Designing a minibinder against bacterial exodeoxyribonuclease III

Target sequence: MLKLCNSIVKKGKHFLLCGDYNVAHTPIDIARPKSNENSPGYLPEEREWMDKFIAAGHVDTFRHFNPGKTGCYTWWSYMGHARRNNVGWRLDYHCVDKDLMSSVKSSIIRNEVEGSDHCPVEIVIDI

Starting binder sequence: MPVVKIEDGELTVIIDENGPYEKVETLSPDDDRFTIESEDGNVKVTAEPLKETGLKLVTIEKN

Predicted starting complex, target first:
């Protein structure tokens, strides 16, 4: 996947990689990081892949616009009252190459939209 | 699948795989891959699923 994204950029094109990455990247991307250190979606090796993706120069657009902002999630377990108590994970991302980032107008989480254990995520790009 | 559209010089991508609400107009066919162009023809956008991951890859080419 990382090689594919890098190859697109090398050809003079841009990419947007969207969807459920199934990883909460950093401790602020998950409500209970300590209790999930051994959970699928927050394993060190999963987070390390995301680190390598960002280190290649690609951009987590939501986090770019919201550095350090806590409590922002895209998924909540149906168990307990996780969504009501905002005990969630940010699993859904819009990532772009660095050269496209200047054209990204917004990257938002539509957490008010219910009906699923995930909420929608939206990106708008000037083209 | 999500919405991918170009309108008024802006590309909007909404990922709403499990939500029944907020249906937006989409140009995507019921196919694995599709291409749309900006109104002025200067930008081509190709969206395709990455079958092994469930992610969608959107490639943007500026002429």
């Amino acid at each position: 996947m990382l090689k594919l994204c890098n190859s697109i950029v090398k050809k003079g094109k841009h990419f947007l990689l969207c969807g459920d990455y199934n990883v909460a990247h950093t401790p602020i991307d998950i409500a209970r990081p300590k209790s999930n250190e051994n959970s699928p979606g927050y394993l060190p090796e999963e987070r390390e892949w995301m680190d390598k993706f960002i280190a290649a120069g690609h951009v987590d657009t939501f986090r770019h616009f919201n550095p350090g902002k806590t409590g922002c999630y895209t998924w909540w377990s149906y168990m307990g009252h996780a969504r009501r108590n905002n005990v969630g994970w940010r699993l859904d991302y819009h990532c772009v190459d660095k050269d496209l980032m200047s054209s990204v107008k917004s990257s938002i989480i539509r957490n008010e939209v219910e009906g699923s254990d995930h909420c929608p995520v939206e990106i708008v790009i000037d083209i | 699948m999500p919405v991918v559209k170009i309108e008024d010089g802006e590309l909007t991508v909404i990922i709403d795989e499990n939500g029944p609400y907020e249906k937006v107009e989409t140009l995507s066919p019921d196919d694995d891959r599709f291409t749309i162009e900006s109104e002025d023809g200067n930008v081509k956008v190709t969206a395709e699923p990455l079958k092994e991951t469930g992610l969608k890859l959107v490639t943007i080419e500026k002429n």

All structures here are computed, and each outcome describes how binding is predicted to change, with nothing measured in the laboratory.

In round 1, what happens when the starting binder takes two substitutions, T to F at position 12 and I to N at position 60?

Result: The pair is predicted to destabilize the complex severely. Binder T12, in strand 2, originally rests against target E122, while I60, in strand 5, forms a backbone hydrogen bond with target H14. Neither replacement keeps a steady contact, and the binder adopts a different pose. A bulky ring or a polar asparagine could each upset strand pairing, but their effects cannot be separated. The starting design remains the running best.

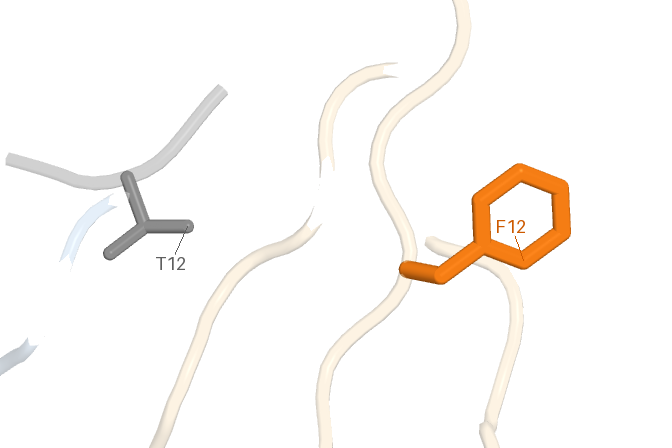
T to F at binder position 12, with the old binder overlaid on the new pose, the old side chain gray and the new orange; target residues, blue in close-ups, are too distant to appear. The close-ups each come from a single predicted structure, whose polar contacts are dashed; the description keeps to bonds found in a majority of the models.

Round 2 changes binder strand 5, with K to H at position 56 and K to F at position 62. How does computed binding respond?

Result: It stays about level. H56 keeps the backbone hydrogen bond to target C18, which needs no particular side chain. K62 lies against target H14, and F62 reaches target L100 and I127 as well. That extra nonpolar contact brings no evident net benefit, and neither substitution is kept.

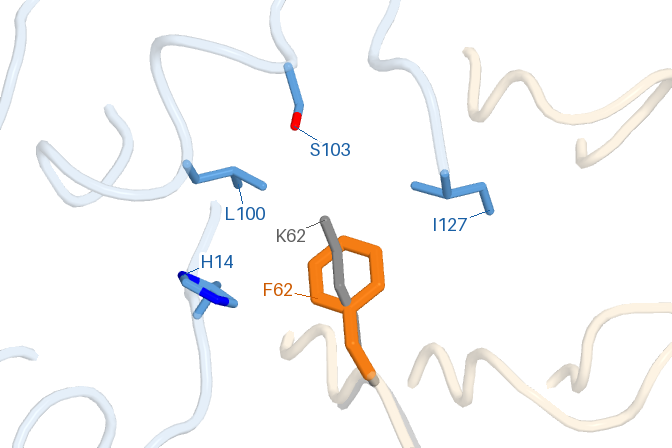
K to F at binder position 62, with target H14, L100, S103 and I127.

What should we expect in round 3 from E to K at position 10 and V to Y at position 24?

Result: The predicted effect is positive. Binder E10, in strand 2, sits near the like charge of target D126. K10 forms a salt bridge with that aspartate and still touches target V124. Loop position 24 has no steady target contact before or after. Elsewhere, binder E17 gains a hydrogen bond to target S116, though it also nears the negative D117. Relief of repulsion at position 10 is a plausible explanation, but it is not tested alone. Both substitutions enter the running best.

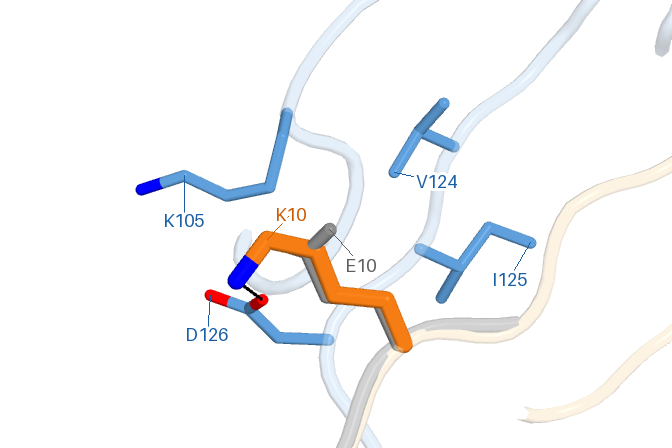
E to K at binder position 10, with target K105, V124, I125 and D126.

Round 4 tries I to T at position 15 and V to G at position 43. How does this design compare with the running best?

Result: It comes out behind in the prediction. Binder I15, in strand 2, nestles against target C18, G19 and V121. Threonine holds on to V121 and hydrogen bonds to target H94, but leaves C18 and G19. In strand 4, glycine gives up the contact V43 makes with target I127. Other contacts vanish too, including binder I60 with target L100. Lost nonpolar packing probably outweighs the new polar bonding, and the pair is dropped.

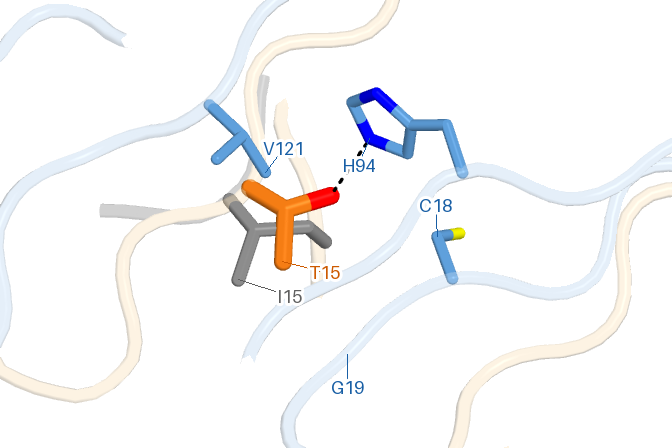
I to T at binder position 15, with target C18, G19, H94 and V121.

What follows in round 5 from K to E at position 10, together with K to S at position 56?

Result: The pair is predicted to be tolerated, with no real gain or loss. Binder E10 again lies near target D126, but this time it finds a salt bridge with target K105. S56 preserves the backbone bond to target C18. With a partner available for either charge, lysine does not appear essential at position 10, which tempers the explanation for round 3. The running best keeps both lysines.

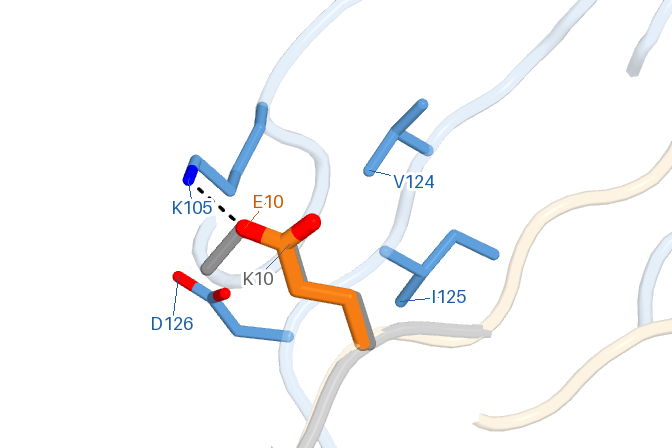
K to E at binder position 10, with target K105, V124, I125 and D126.

Round 6 returns to strand 5 with L to I at position 55 and L to Q at position 57. Does the prediction move?

Result: Hardly at all. Binder L55 touches target M1, L17, G19, D20 and Y21, of which isoleucine retains L17 and Y21. Q57 leaves target L4 and I8 and lies against F15 and L17. Meanwhile binder G54 gains a backbone hydrogen bond with target D20, which may offset the lost packing. Neither substitution is carried forward.

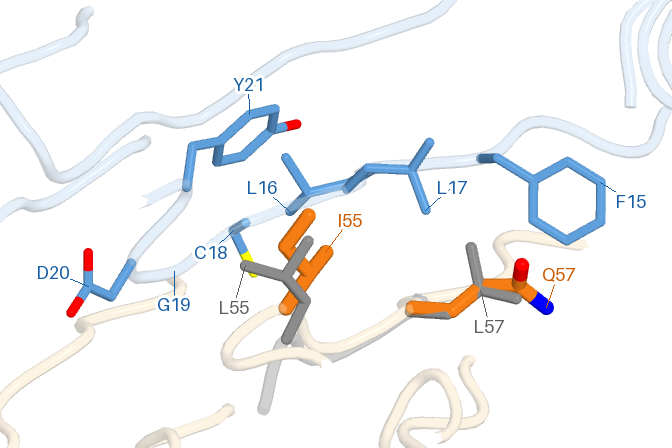
L to I at binder position 55 and L to Q at 57, with target residues F15 through Y21.

In round 7, how does a binder loop fare with E to L at position 17 and N to L at position 18?

Result: Computed binding is essentially unchanged. Binder L17 still touches target S116, but sheds both the hydrogen bond to it and the repulsion from target D117, so the two may cancel. N18 also rests on S116, whereas L18 only grazes target G115. This polar target loop seems to offer leucine little, and the running best stands.

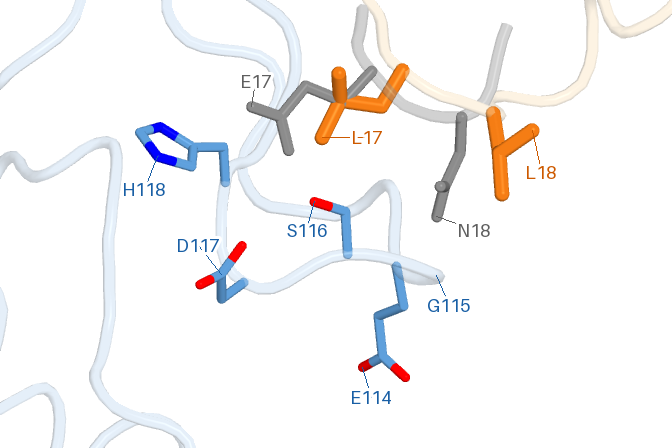
E to L at binder position 17 and N to L at 18, with target residues E114 through H118.

Round 8 brings M to I at position 1 and V to I at position 13. What is the effect?

Result: These substitutions are predicted to be damaging. Binder position 1 has no steady target contact in either form. In strand 2, I13 meets target L16, H94 and I123 just as valine does, and keeps the backbone bond to I123. The contacts do not explain the loss. An extra carbon might crowd a snug site, or the first residue might affect the binder's own fold. Both are discarded.

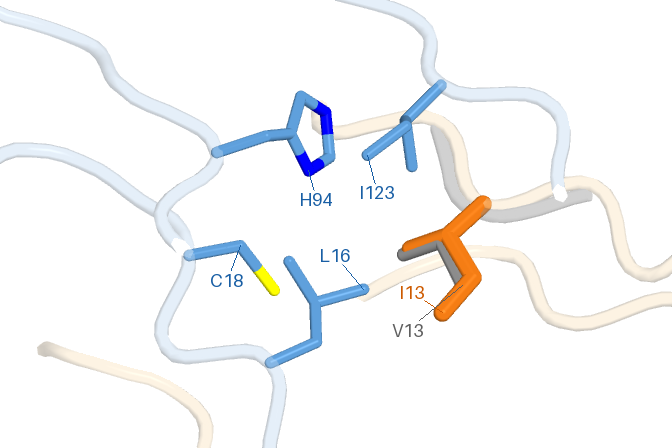
V to I at binder position 13, with target L16, C18, H94 and I123.

What comes of round 9, with I to L at position 6 and K to H at position 56?

Result: The design comes out even in the prediction. In binder strand 1, leucine leans on target I127 as isoleucine does, and H56 again maintains the backbone bond to target C18. Both positions appear to allow some variation, but the running best is unchanged.

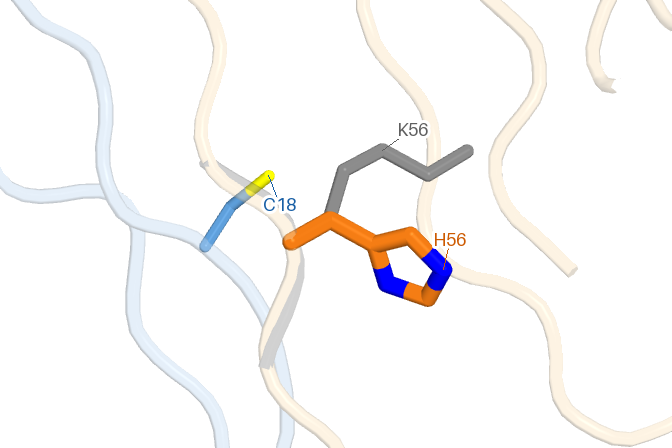
K to H at binder position 56, with target C18.

Round 10 alters strand 2 with L to M at position 11 and I to V at position 14. Which way does computed binding go, if it moves?

Result: Computed binding goes down. Binder M11 retains the backbone bond to target I125 and the contacts with I125 and I127, and V14 still touches target E122. The differences lie elsewhere: binder V13 loses target H94, while binder E17 loses its hydrogen bond to target S116 and approaches the negative D92. The strand may sit less well, though neither substitution can be singled out. The pair is set aside.

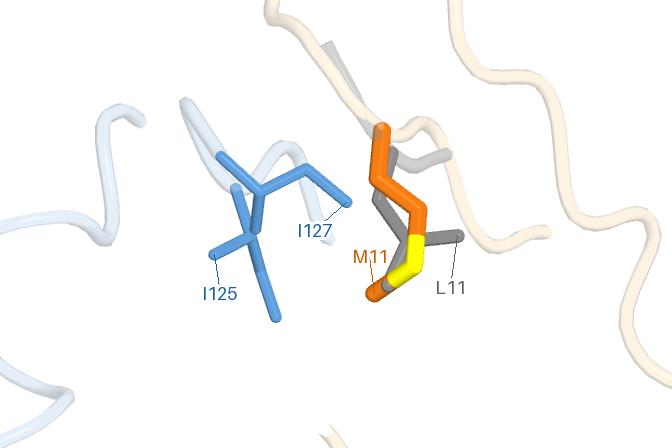
L to M at binder position 11, with target I125 and I127.

For round 11, what do I to V at position 15 and V to I at position 58 do?

Result: The predicted effect is neutral. Binder V15 loses side-chain contact with target V121, but keeps the backbone bond to it and stays against target C18 and G19. In strand 5, I58 preserves valine's backbone bond and packing with target L16. Both replacements are branched and nonpolar, which suits strands and may explain the tolerance. Neither is adopted.

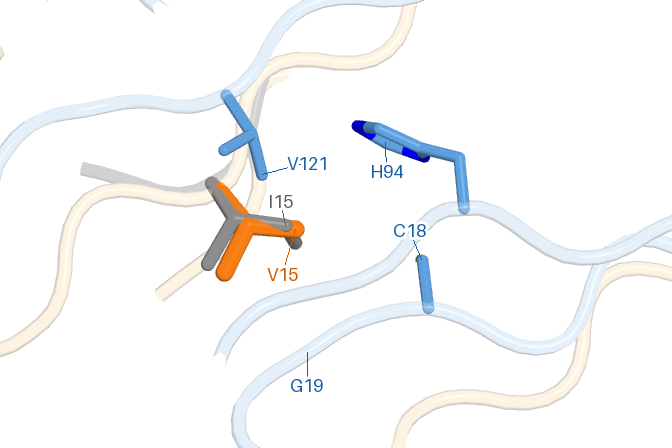
I to V at binder position 15, with target C18, G19, H94 and V121.

Round 12 combines I to L at position 6 with V to S at position 13. How does the complex respond?

Result: The substitutions are predicted to destabilize it. Binder S13 has no steady target contact, and the pose shifts. L6 takes over contact with target L16 and I123, while binder P2 and V4 form backbone bonds with target I127 and I125, so strand 1 replaces strand 2 along this edge. Because L6 is tolerated in round 9, the small, polar serine is the likelier cause. The running best stays as it is.

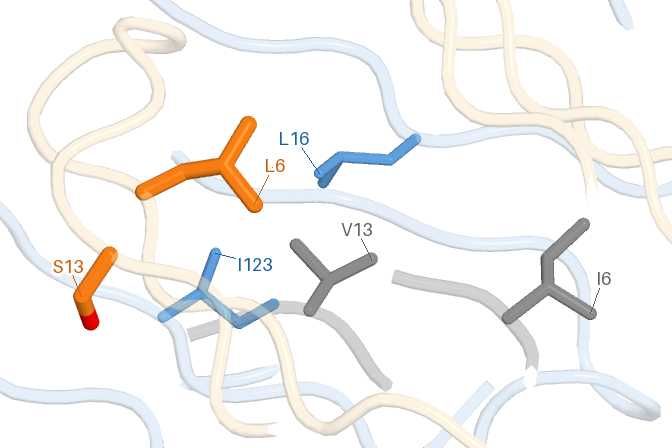
V to S at binder position 13 and I to L at 6, with the old binder overlaid on the new pose and target L16 and I123 shown.

In round 13, what changes with K to G at position 23 and V to I at position 58?

Result: Computed binding holds steady. Binder position 23 is in a loop and lacks steady target contact as either residue. I58 repeats the bond and packing that valine has with target L16. Little differs at the interface, and the pair is not retained.

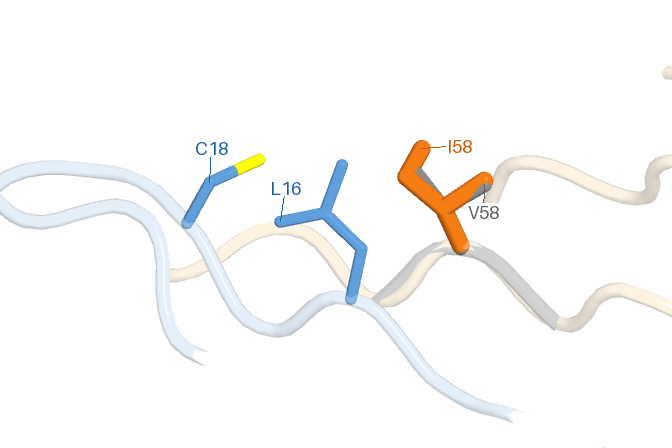
V to I at binder position 58, with target L16 and C18.

Round 14 pairs I to V at position 15 with N to K at position 42. Where does that leave the design?

Result: It ties with the running best in the prediction and does not replace it. This time binder V15 keeps all of isoleucine's contacts, with target C18, G19 and V121. Loop position 42 has no steady target partner before or after. Valine again seems an adequate nonpolar stand-in at position 15.

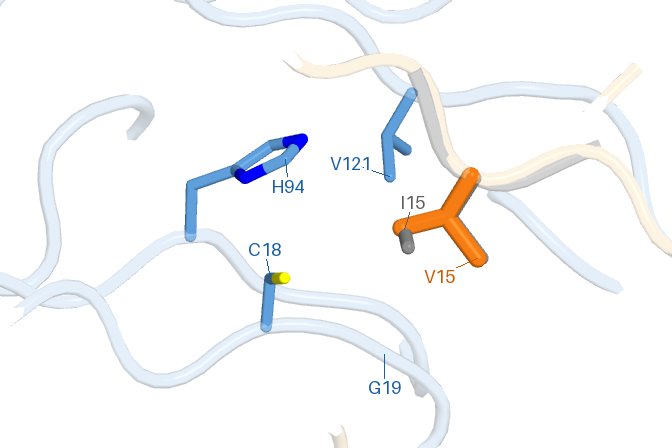
I to V at binder position 15, with target C18, G19, H94 and V121.

What does round 15 yield, with I to Y at position 14 and V to I at position 58?

Result: The pair is predicted to be tolerated but offers no advantage. Binder Y14 extends isoleucine's contact with target E122 to include P120, and I58 stays with target L16. However, binder I15 loses target G19, and binder E17 loses its hydrogen bond to target S116. These gains and losses may balance, and neither substitution is kept.

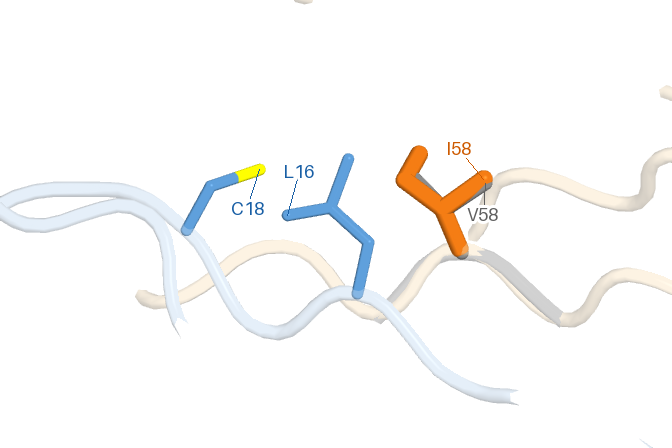
V to I at binder position 58, with target L16 and C18.

Round 16 makes two substitutions in strand 5, K to A at position 56 and V to I at position 58. What is the outcome?

Result: The combination is predicted to be advantageous. Binder A56 keeps the backbone bond to target C18, and I58 keeps its bond and packing with target L16, so the contacts do not account for the gain. Three earlier pairs containing I58 come out level, which hints at a role for alanine, but so do those with histidine or serine at 56, so removing lysine seems insufficient. Alanine may simply fit well beside I58. Both substitutions join the running best.

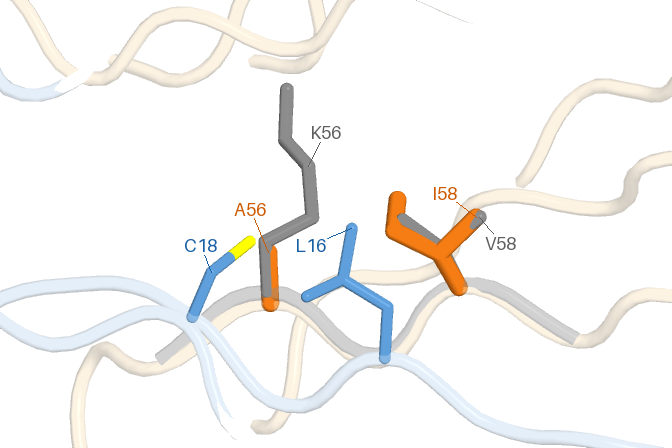
V to I at binder position 58 and K to A at 56, with target L16 and C18.

The design from round 16 is the best overall. It carries K10, Y24, A56 and I58, and comes out ahead of the start in the prediction, with a confidently modelled interface.

Final binder sequence: MPVVKIEDGKLTVIIDENGPYEKYETLSPDDDRFTIESEDGNVKVTAEPLKETGLALITIEKN

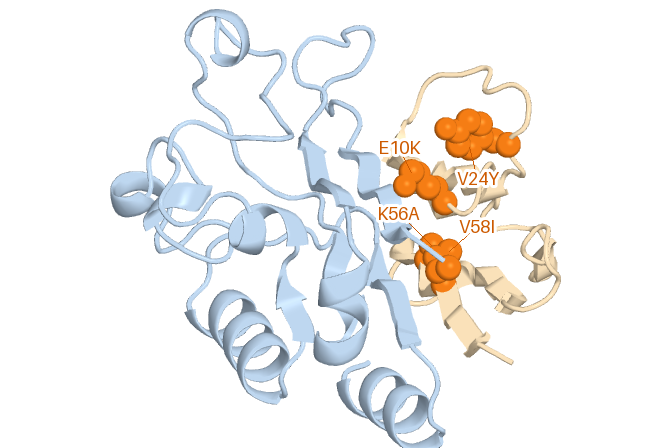
The whole final complex, with the target pale blue, the binder pale orange and the side chains that differ from the start shown as orange spheres.

For this target, the predictions favor a binder that pairs with two strand edges. The backbones of binder positions 9, 11, 13 and 15 bond to target I127, I125, I123 and V121, while those of 56, 58 and 60 bond to target C18, L16 and H14.

The favored side chains along these edges are mostly nonpolar: leucine at 11, valine at 13, isoleucine or valine at 15, and isoleucine at 60. Alanine at 56 with isoleucine at 58 does best, although both positions accept alternatives. Position 10 accommodates lysine facing target D126 or glutamate facing target K105, and added bulk at 14 or 62 shows no net benefit.

The predictions argue against serine or isoleucine at 13, and against combining F12 with N60, T15 with G43, or M11 with V14. Every substitution is tested with a partner, so these preferences are firmest for the combinations actually tried.